A protein surface made largely of loops poses an awkward chemical problem. Backbone polar groups, charged side chains and small nonpolar patches lie close together, and a binder must make up for the water it displaces from each. The target here, a bacterial CoA-binding domain-containing protein, presents such a site, bordered by helices and strands. Every structure below is a prediction, and every binding outcome is deduced from those predictions without measurement.

Target sequence: MDLKEIMNYKTYVVLGSTDNEEKYAYKIKKTLLENDCLAVGVPKDYQSIDEVPFEIDVLDFCINPKFGLELLKNSTKNIKAAVFQPGAENQDIENILKEKNIPFIKGCLLVGCSLYGKK

Starting minibinder, 87 residues: SEKEEKFERFREKIFDLMRDFYRFYDYDDEEENGKGEFTEEKMSKITREMLNRVLEAADFFEDKEQLLEILAMADNFFDFLREALKR

Structure prediction before any mutation:
């Protein structure tokens, strides 16, 4: 699974400060929306992953791994794939994803949108 | 293939290079940024290393999709570097 395959998915949850214009997570959510994807932020648009009211194709980790781990540990939502933005990766998170049979990559969704996005 | 594996290793080098930068400047909110300093020395080192990876992009010039991905990664890093320098 690579960044090109990830960009075929439609629904995205971005873990991070998606409401702060200076933050990476904000830029990711905005860029996903501009590329005809459904994207919401956690904990900013919804307080938890399980409160997201639609099926989650991609869970994007764009948050301090300490908080990303906490959000994932408390979730029972079905998730088709995960992506780690630079610095958001963590072995404990990866172990949980493996236990849940969720495939994951390290990749930049801004790059994915730039190369493979729909306008 | 060997080409795809070479590209993936190179891509991972670039991704890992950005790791500490994003962790300290972007993923910590102001209340959580107590782990350390992202000094000018570290920023200069990461910038130099990113420039070296861009120079090595010539190894992928025959595969336009791979080269475009490397260039996009570098563009994003330098955009965030400029924003970090304003802080």
């Amino acid at each position: 699974m690579d960044l090109k395959e990830i960009m075929n998915y439609k629904t995205y949850v971005v873990l991070g400060s998606t409401d702060n214009e200076e933050k990476y997570a904000y830029k990711i959510k905005k860029t996903l929306l501009e590329n005809d994807c459904l994207a919401v932020g956690v904990p900013k648009d919804y307080q938890s992953i399980d409160e997201v009211p639609f099926e989650i194709d991609v869970l994007d980790f764009c948050i301090n791994p300490k908080f990303g781990l906490e959000l994932l540990k408390n979730s029972t939502k079905n998730i088709k794939a995960a992506v780690f933005q630079p610095g958001a990766e963590n072995q404990d998170i990866e172990n949980i994803l493996k236990e849940k049979n969720i495939p994951f990559i390290k990749g930049c969704l801004l790059v994915g949108c730039s190369l493979y996005g729909k306008k | 293939s060997e080409k795809e594996e070479k590209f993936e290793r190179f891509r991972e080098k670039i991704f890992d290079l950005m790791r500490d930068f994003y962790r300290f400047y972007d993923y910590d909110d102001e209340e959580e940024n107590g782990k350390g300093e992202f000094t000018e020395e570290k920023m200069s080192k990461i910038t130099r290393e990113m420039l070296n990876r861009v120079l090595e992009a010539a190894d992928f010039f025959e595969d336009k999709e791979q080269l475009l991905e490397i260039l996009a990664m570098a563009d994003n890093f330098f955009d965030f570097l400029r924003e970090a320098l304003k802080r």

The binder meets the target mainly through its helices 1 and 4. Each variant is made from, and compared with, the best design so far, called the parent.

## Variant 1

L68->M/N76->I alters helix 4, where L68 grazes target L115 and N76 rests against target L110. Predicted binding is essentially unchanged, and the parent stays. M68 sits more fully against L115 and I76 still meets L110, but the extra nonpolar surface brings no evident benefit.

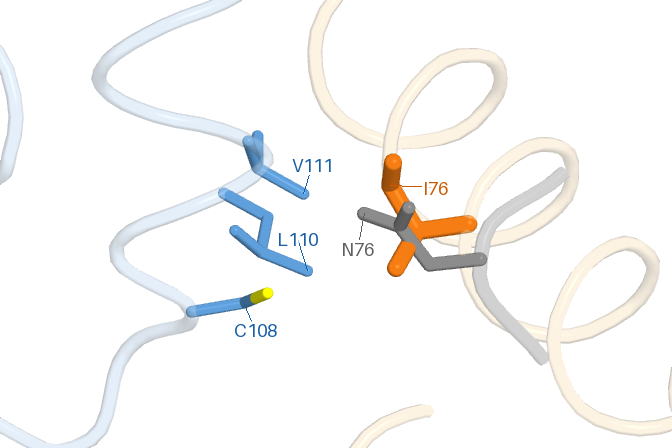
N76->I beside target C108, L110 and V111, with the old side chain gray, the new one orange and target residues blue. The close-ups each come from a single predicted structure, whose polar contacts are dashed; the discussion ignores those that don't recur across predictions.

## Variant 2

R11->L/Y27->L/E65->L replaces hydrogen-bonding residues. In helix 1, R11 bonds to the backbone of target K106, while Y27 bonds to that of target P86 and lies against C62, I63, N64, G87 and A88. In helix 4, E65 bonds to target Y116. Predicted binding is far weaker. No reliable bound arrangement emerges, so the loss cannot be traced to one edit.

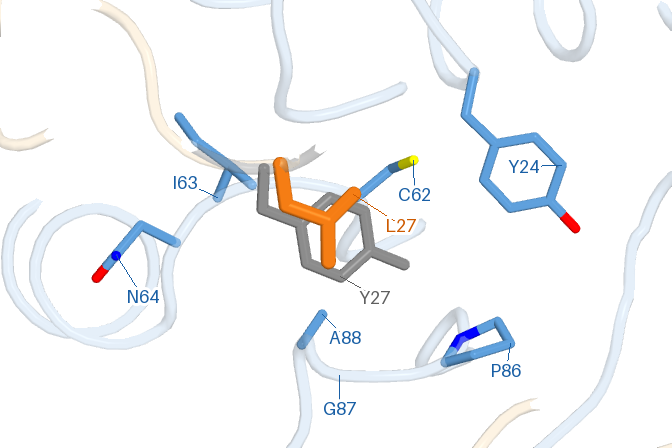
Y27->L with target C62 to N64 and P86 to A88.

## Variant 3

R11->T/Y27->T puts small polar residues where the parent reaches target K106 and the loops around I63 and G87. The modelled interaction gets weaker. T11 has no lasting contact, and T27 makes only a backbone hydrogen bond to target K23. Threonine is probably too short for either role.

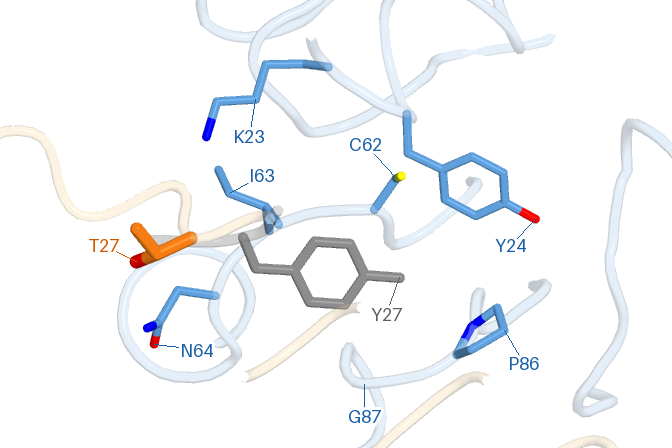
Y27->T with target K23, C62 to N64, P86 and G87.

## Variant 4

In the parent of R23->W/D28->N/A72->I, R23 in helix 1 bonds to the backbone of target G87 and E89, loop residue D28 skims target K23 and N64, and A72 in helix 4 touches target V111. Predicted affinity is lower. W23 lies against target N64 and P65, while I72 extends to target S114 and L115. Losing the arginine's hydrogen bonds may outweigh the added packing.

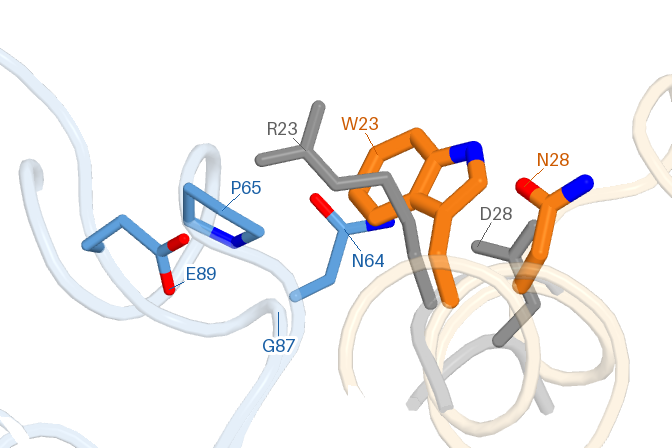
R23->W/D28->N with target N64, P65, G87 and E89.

## Variant 5

Y22->H/A72->L changes a helix 1 ring lying against target Y24 and P86, and the alanine beside target V111. Predicted binding is stronger, and this variant becomes the parent. H22 keeps the ring's partners, L72 spans target V111, S114 and L115, and binder L68 settles against L115. Better coverage of this target helix is a plausible cause, although I72 had similar reach in variant 4 and the histidine may contribute.

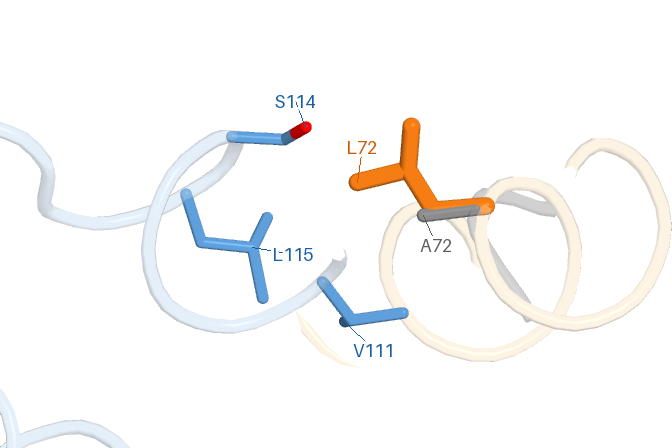
A72->L with target V111, S114 and L115.

## Variant 6

F15->Y/E65->A/E69->A edits both main helices. F15 covers target Q85, P86, K106 and G107, E65 bonds to target Y116, and E69 touches target L115. The combination is predicted to be damaging. Y15 gains hydrogen bonds to the backbone of target F84 and Q85, but the Y116 bond disappears, as does binder R11's bond to K106. These losses may exceed the gain.

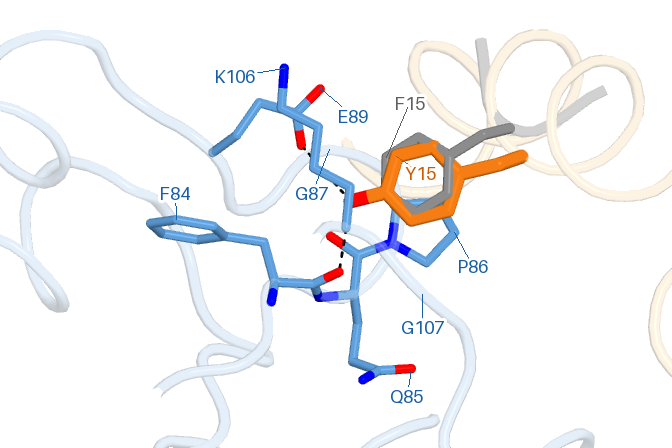
F15->Y with target F84, Q85, P86, K106 and G107.

## Variant 7

R11->W/R23->L/Y27->W replaces residues that bond to the target backbone at K106, G87 and P86, respectively. By the model, this variant is less likely to bind. W27 keeps much of the tyrosine's packing and bonds to G87, but W11 and L23 hardly reach the target, suggesting that the missing arginines are the larger cost.

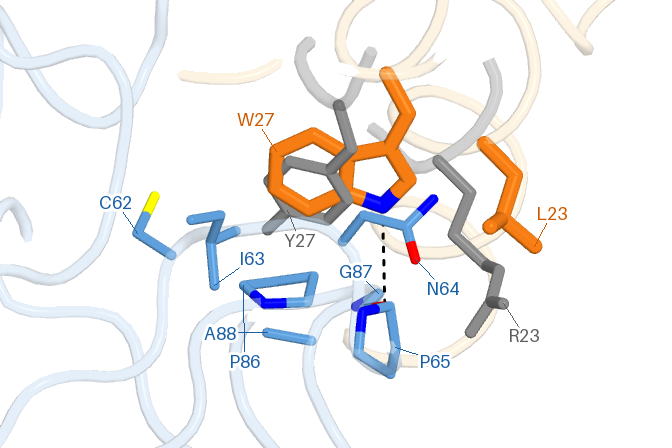
Y27->W/R23->L with target C62 to P65 and P86 to A88.

## Variant 8

F15->W/D29->W/E31->S enlarges the ring over target P86 and G107 and alters helix 2, where D29 has no stable partner and E31 brushes target K66. Predicted affinity is higher, and all three edits are carried forward. W15 adds contact with target F84 and a hydrogen bond to E89, while W29 lies against target N64 and P65. Either indole could explain the gain by burying more surface, despite binder R19 losing its salt bridge to E89.

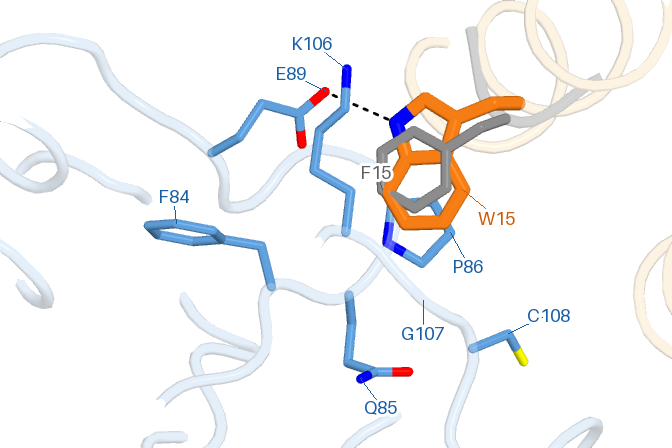
F15->W with target F84 to P86, E89 and K106 to C108.

## Variant 9

R19->Q/R23->K/Y27->I changes helix 1 residues that converge on target G87, with R19 also touching target E89 and Y27 target C62 to N64. The modelled interaction weakens. Q19 loses E89, the new lysine lacks the arginine's backbone hydrogen bond, and I27 touches only target K23. Keeping a positive charge at binder position 23 does not rescue what appears to be a looser hold on these loops.

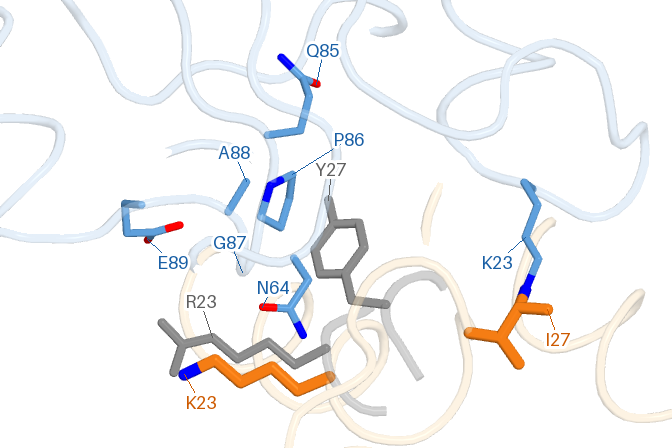
Y27->I/R23->K with target K23, N64 and Q85 to E89.

## Variant 10

R11->Q/R19->E/L72->Q affects the bond to target K106, the contact with target G87 and E89, and the leucine spanning target V111 to L115. Predicted affinity is much lower. Q11 disengages, E19 places a negative charge near E89, and Q72 loses L115. Charge repulsion probably compounds the loss of hydrogen bonding and nonpolar contact.

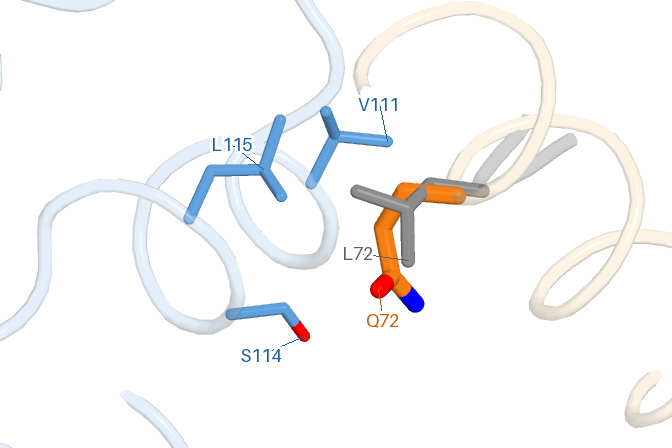
L72->Q with target V111, S114 and L115.

## Variant 11

R11->D/M73->L/F80->H replaces the arginine bonded to target K106 and two helix 4 residues, M73 against target V111 and F80 against target Y24, K27 and L110. Predicted binding is weaker. L73 keeps its partner, but D11 has none, and H80 gives up L110 while bonding to K27. Either loss could be responsible.

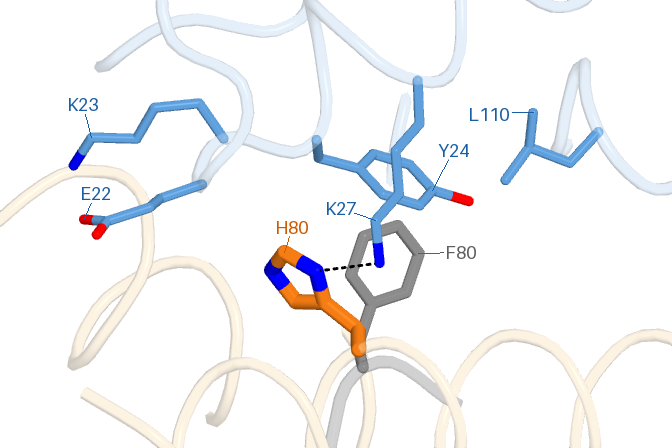
F80->H with target Y24, K27 and L110.

## Variant 12

W15->Q/R23->Q/N76->I exchanges the indole covering target F84 to P86, K106 and G107, the arginine bonded to target G87, and the asparagine on target L110. Together the edits are predicted to be damaging. I76 adds target V111, but Q15 makes only a hydrogen bond to the K106 backbone, binder R11 loses its own, and Q23 touches G87 without bonding. The cost probably lies in helix 1.

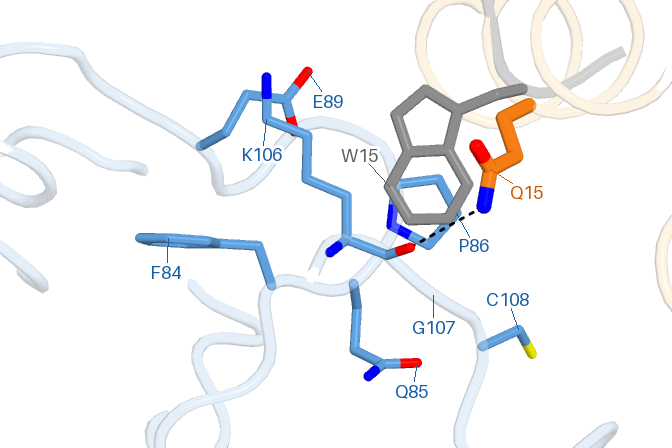
W15->Q with target F84 to P86, E89, K106 and G107.

## Variant 13

R19->V/L68->K alters the residues resting on target G87 and E89 and on target L115, respectively. The model makes this variant less likely to bind. V19 touches target P86 and G87 but misses E89, and K68 still meets L115. Removing a positive charge near a glutamate and adding one beside a leucine could both be unfavorable.

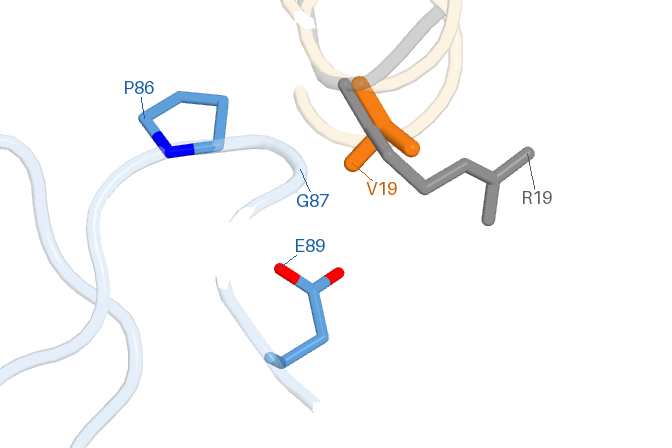
R19->V with target P86, G87 and E89.

## Variant 14

E2->K/D26->F edits both ends of helix 1. E2 has no regular target contact, whereas D26 bonds to the backbone of target Y24 and, through its own backbone, to target K23. The pair is predicted to be tolerated, with no clear gain, and the parent is kept. Binder K2 stays free, and F26 retains the K23 bond while lying against K23 and Y24, perhaps an even trade of polar for nonpolar contact.

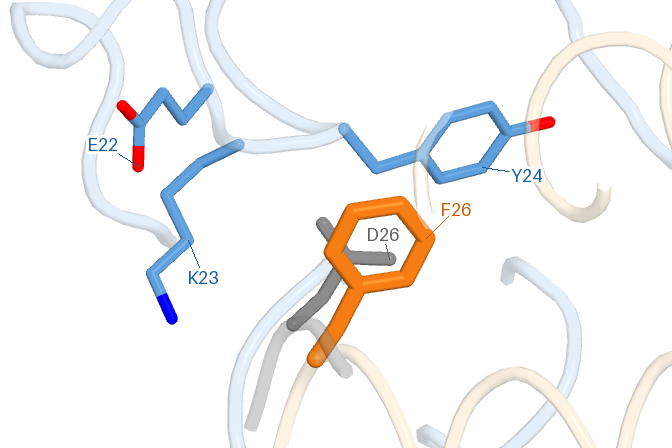
D26->F with target E22, K23 and Y24.

## Variant 15

R23->I/E69->Y replaces the arginine bonded to target G87 and a glutamate that now just skims target V111. Predicted affinity falls. Y69 makes fuller contact with V111, but I23 scarcely reaches G87, and binder R11 loses its bond to target K106. Isoleucine's side chain cannot donate a hydrogen bond, a likely part of the cost.

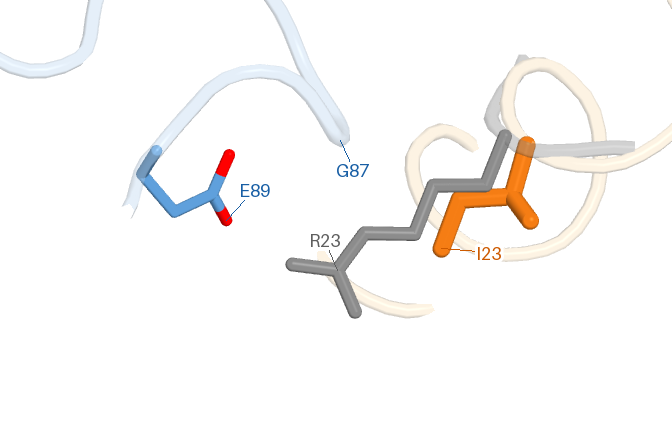
R23->I with target G87 and E89.

## Variant 16

R11->Q/H22->R/Y25->F lies within helix 1, where R11 bonds to target K106, H22 rests on target Y24, and Y25 grazes target E22 and K23. The modelled interaction gets far weaker. R22 touches target Y24 and P86, while Q11 and F25 find no steady partner. Losing R11 is a recurring suspect, though the contacts do not explain so large a drop.

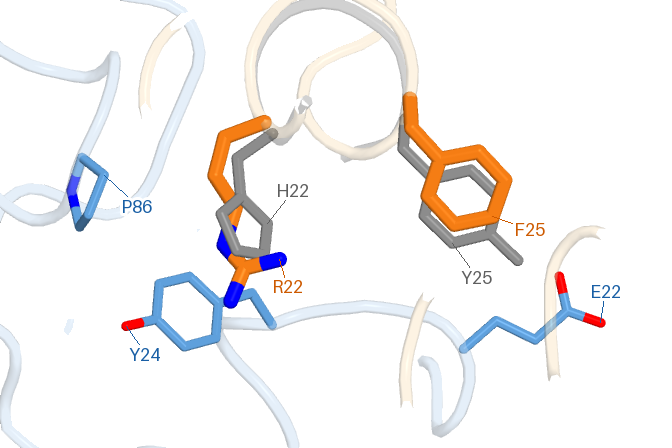
H22->R/Y25->F with target E22, Y24 and P86.

## Variant 17

H22->Y/D26->F/L72->A restores the starting residues facing target Y24 and the V111 to L115 patch, and replaces the aspartate bonded to target K23 and Y24. Predicted binding is about the same, so the parent remains. Y22 meets target Y24 and P86, A72 loses target S114, and F26 covers target K23, Y24 and K27. The phenylalanine may offset the reversal of variant 5.

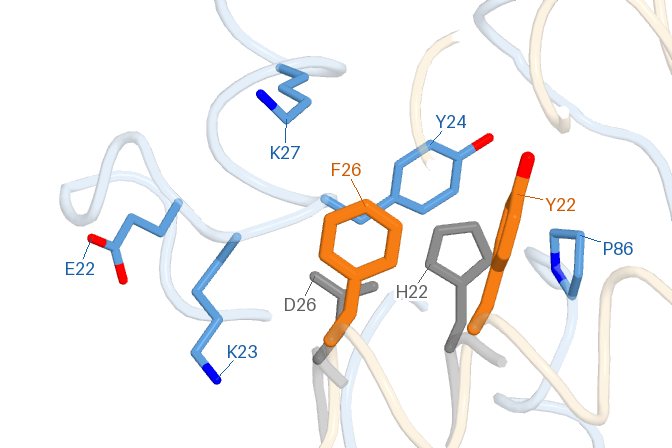
D26->F/H22->Y with target K23, Y24, K27 and P86.

## Variant 18

W15->E/E69->K/R87->N changes the indole bonded to target E89, the glutamate near target V111, and the terminal arginine salt-bridged to target E22. This variant is far less likely to bind, by the model. K69 touches target L115 and N87 bonds to E22, but E15 keeps none of the tryptophan's contacts. A carboxylate probably suits this position poorly, lacking ring surface and sharing E89's charge.

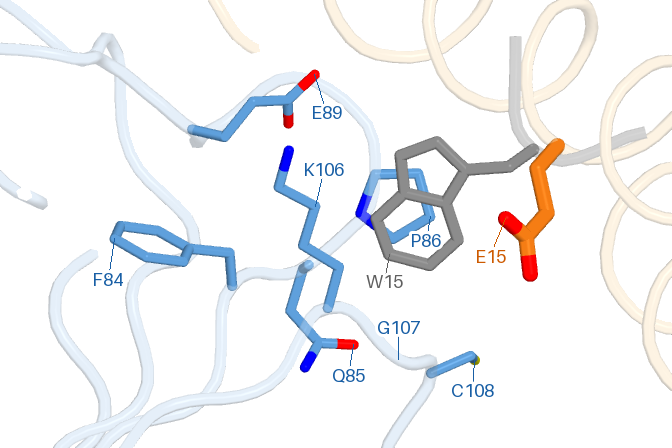
W15->E with target F84 to P86, E89, K106 and G107.

## Variant 19

D26->F/E69->M/N76->I puts nonpolar residues where D26 bonds to target K23 and Y24, E69 brushes target V111, and N76 touches target L110. The combination is predicted to be advantageous and becomes the parent. F26 lies against K23 and Y24, M69 meets target L115, and I76 spans Y24 and L110. Binder E32 also gains a salt bridge to target K66. F26 and I76 each appeared earlier in variants with no net gain, so the benefit may come from M69 or from their joint packing around Y24.

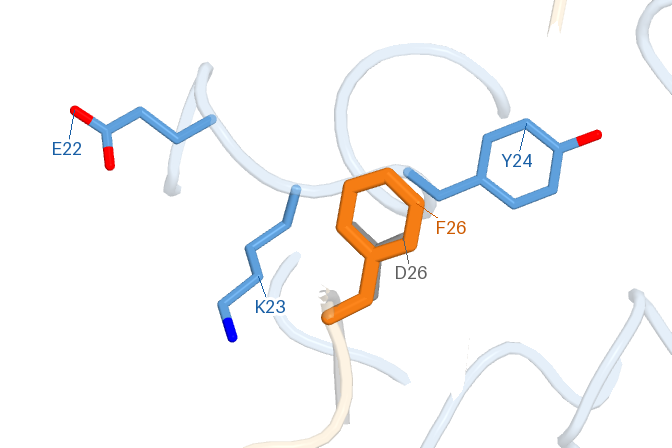
D26->F beside target E22, K23 and Y24.

## What the target asks of a binder

Variant 19 is the best design overall, with far stronger predicted binding than the start. It carries F15->W/Y22->H/D26->F/D29->W/E31->S/E69->M/A72->L/N76->I.

Final sequence: SEKEEKFERFREKIWDLMRDFHRFYFYDWESENGKGEFTEEKMSKITREMLNRVLEAADFFEDKEQLLMILLMADIFFDFLREALKR

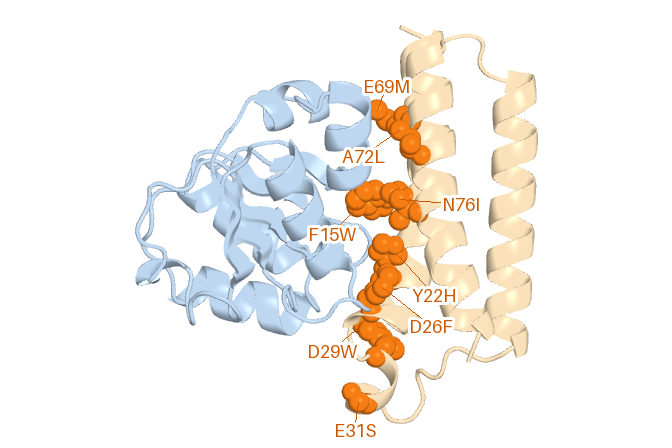
The final complex, with the target pale blue, the binder pale orange and side chains that differ from the start as orange spheres.

The predictions favor a helix 1 that combines aromatic rings with long hydrogen-bond donors. Tryptophan at binder position 15 covers target F84 to P86, K106 and G107 and bonds to E89, while tyrosine at 27 lies between the target's I63 and G87 loops. Arginines at 11 and 23 reach the target backbone, arginine at 19 sits beside target E89, and a ring at 22 meets target Y24 and P86.

Elsewhere, the predictions favor nonpolar coverage: binder L68, M69 and L72 along target V111 to L115, and binder F26, I76 and F80 around target Y24. Because edits always came in groups, these preferences are better supported together than singly.

The predictions argue against small or acidic residues at binder position 15, a negative charge near target E89, and nonaromatic residues at binder position 27. Every variant that replaces binder R11, R19, R23 or Y27 has weaker predicted binding, so hydrophobic surface is best added around these residues while leaving them in place.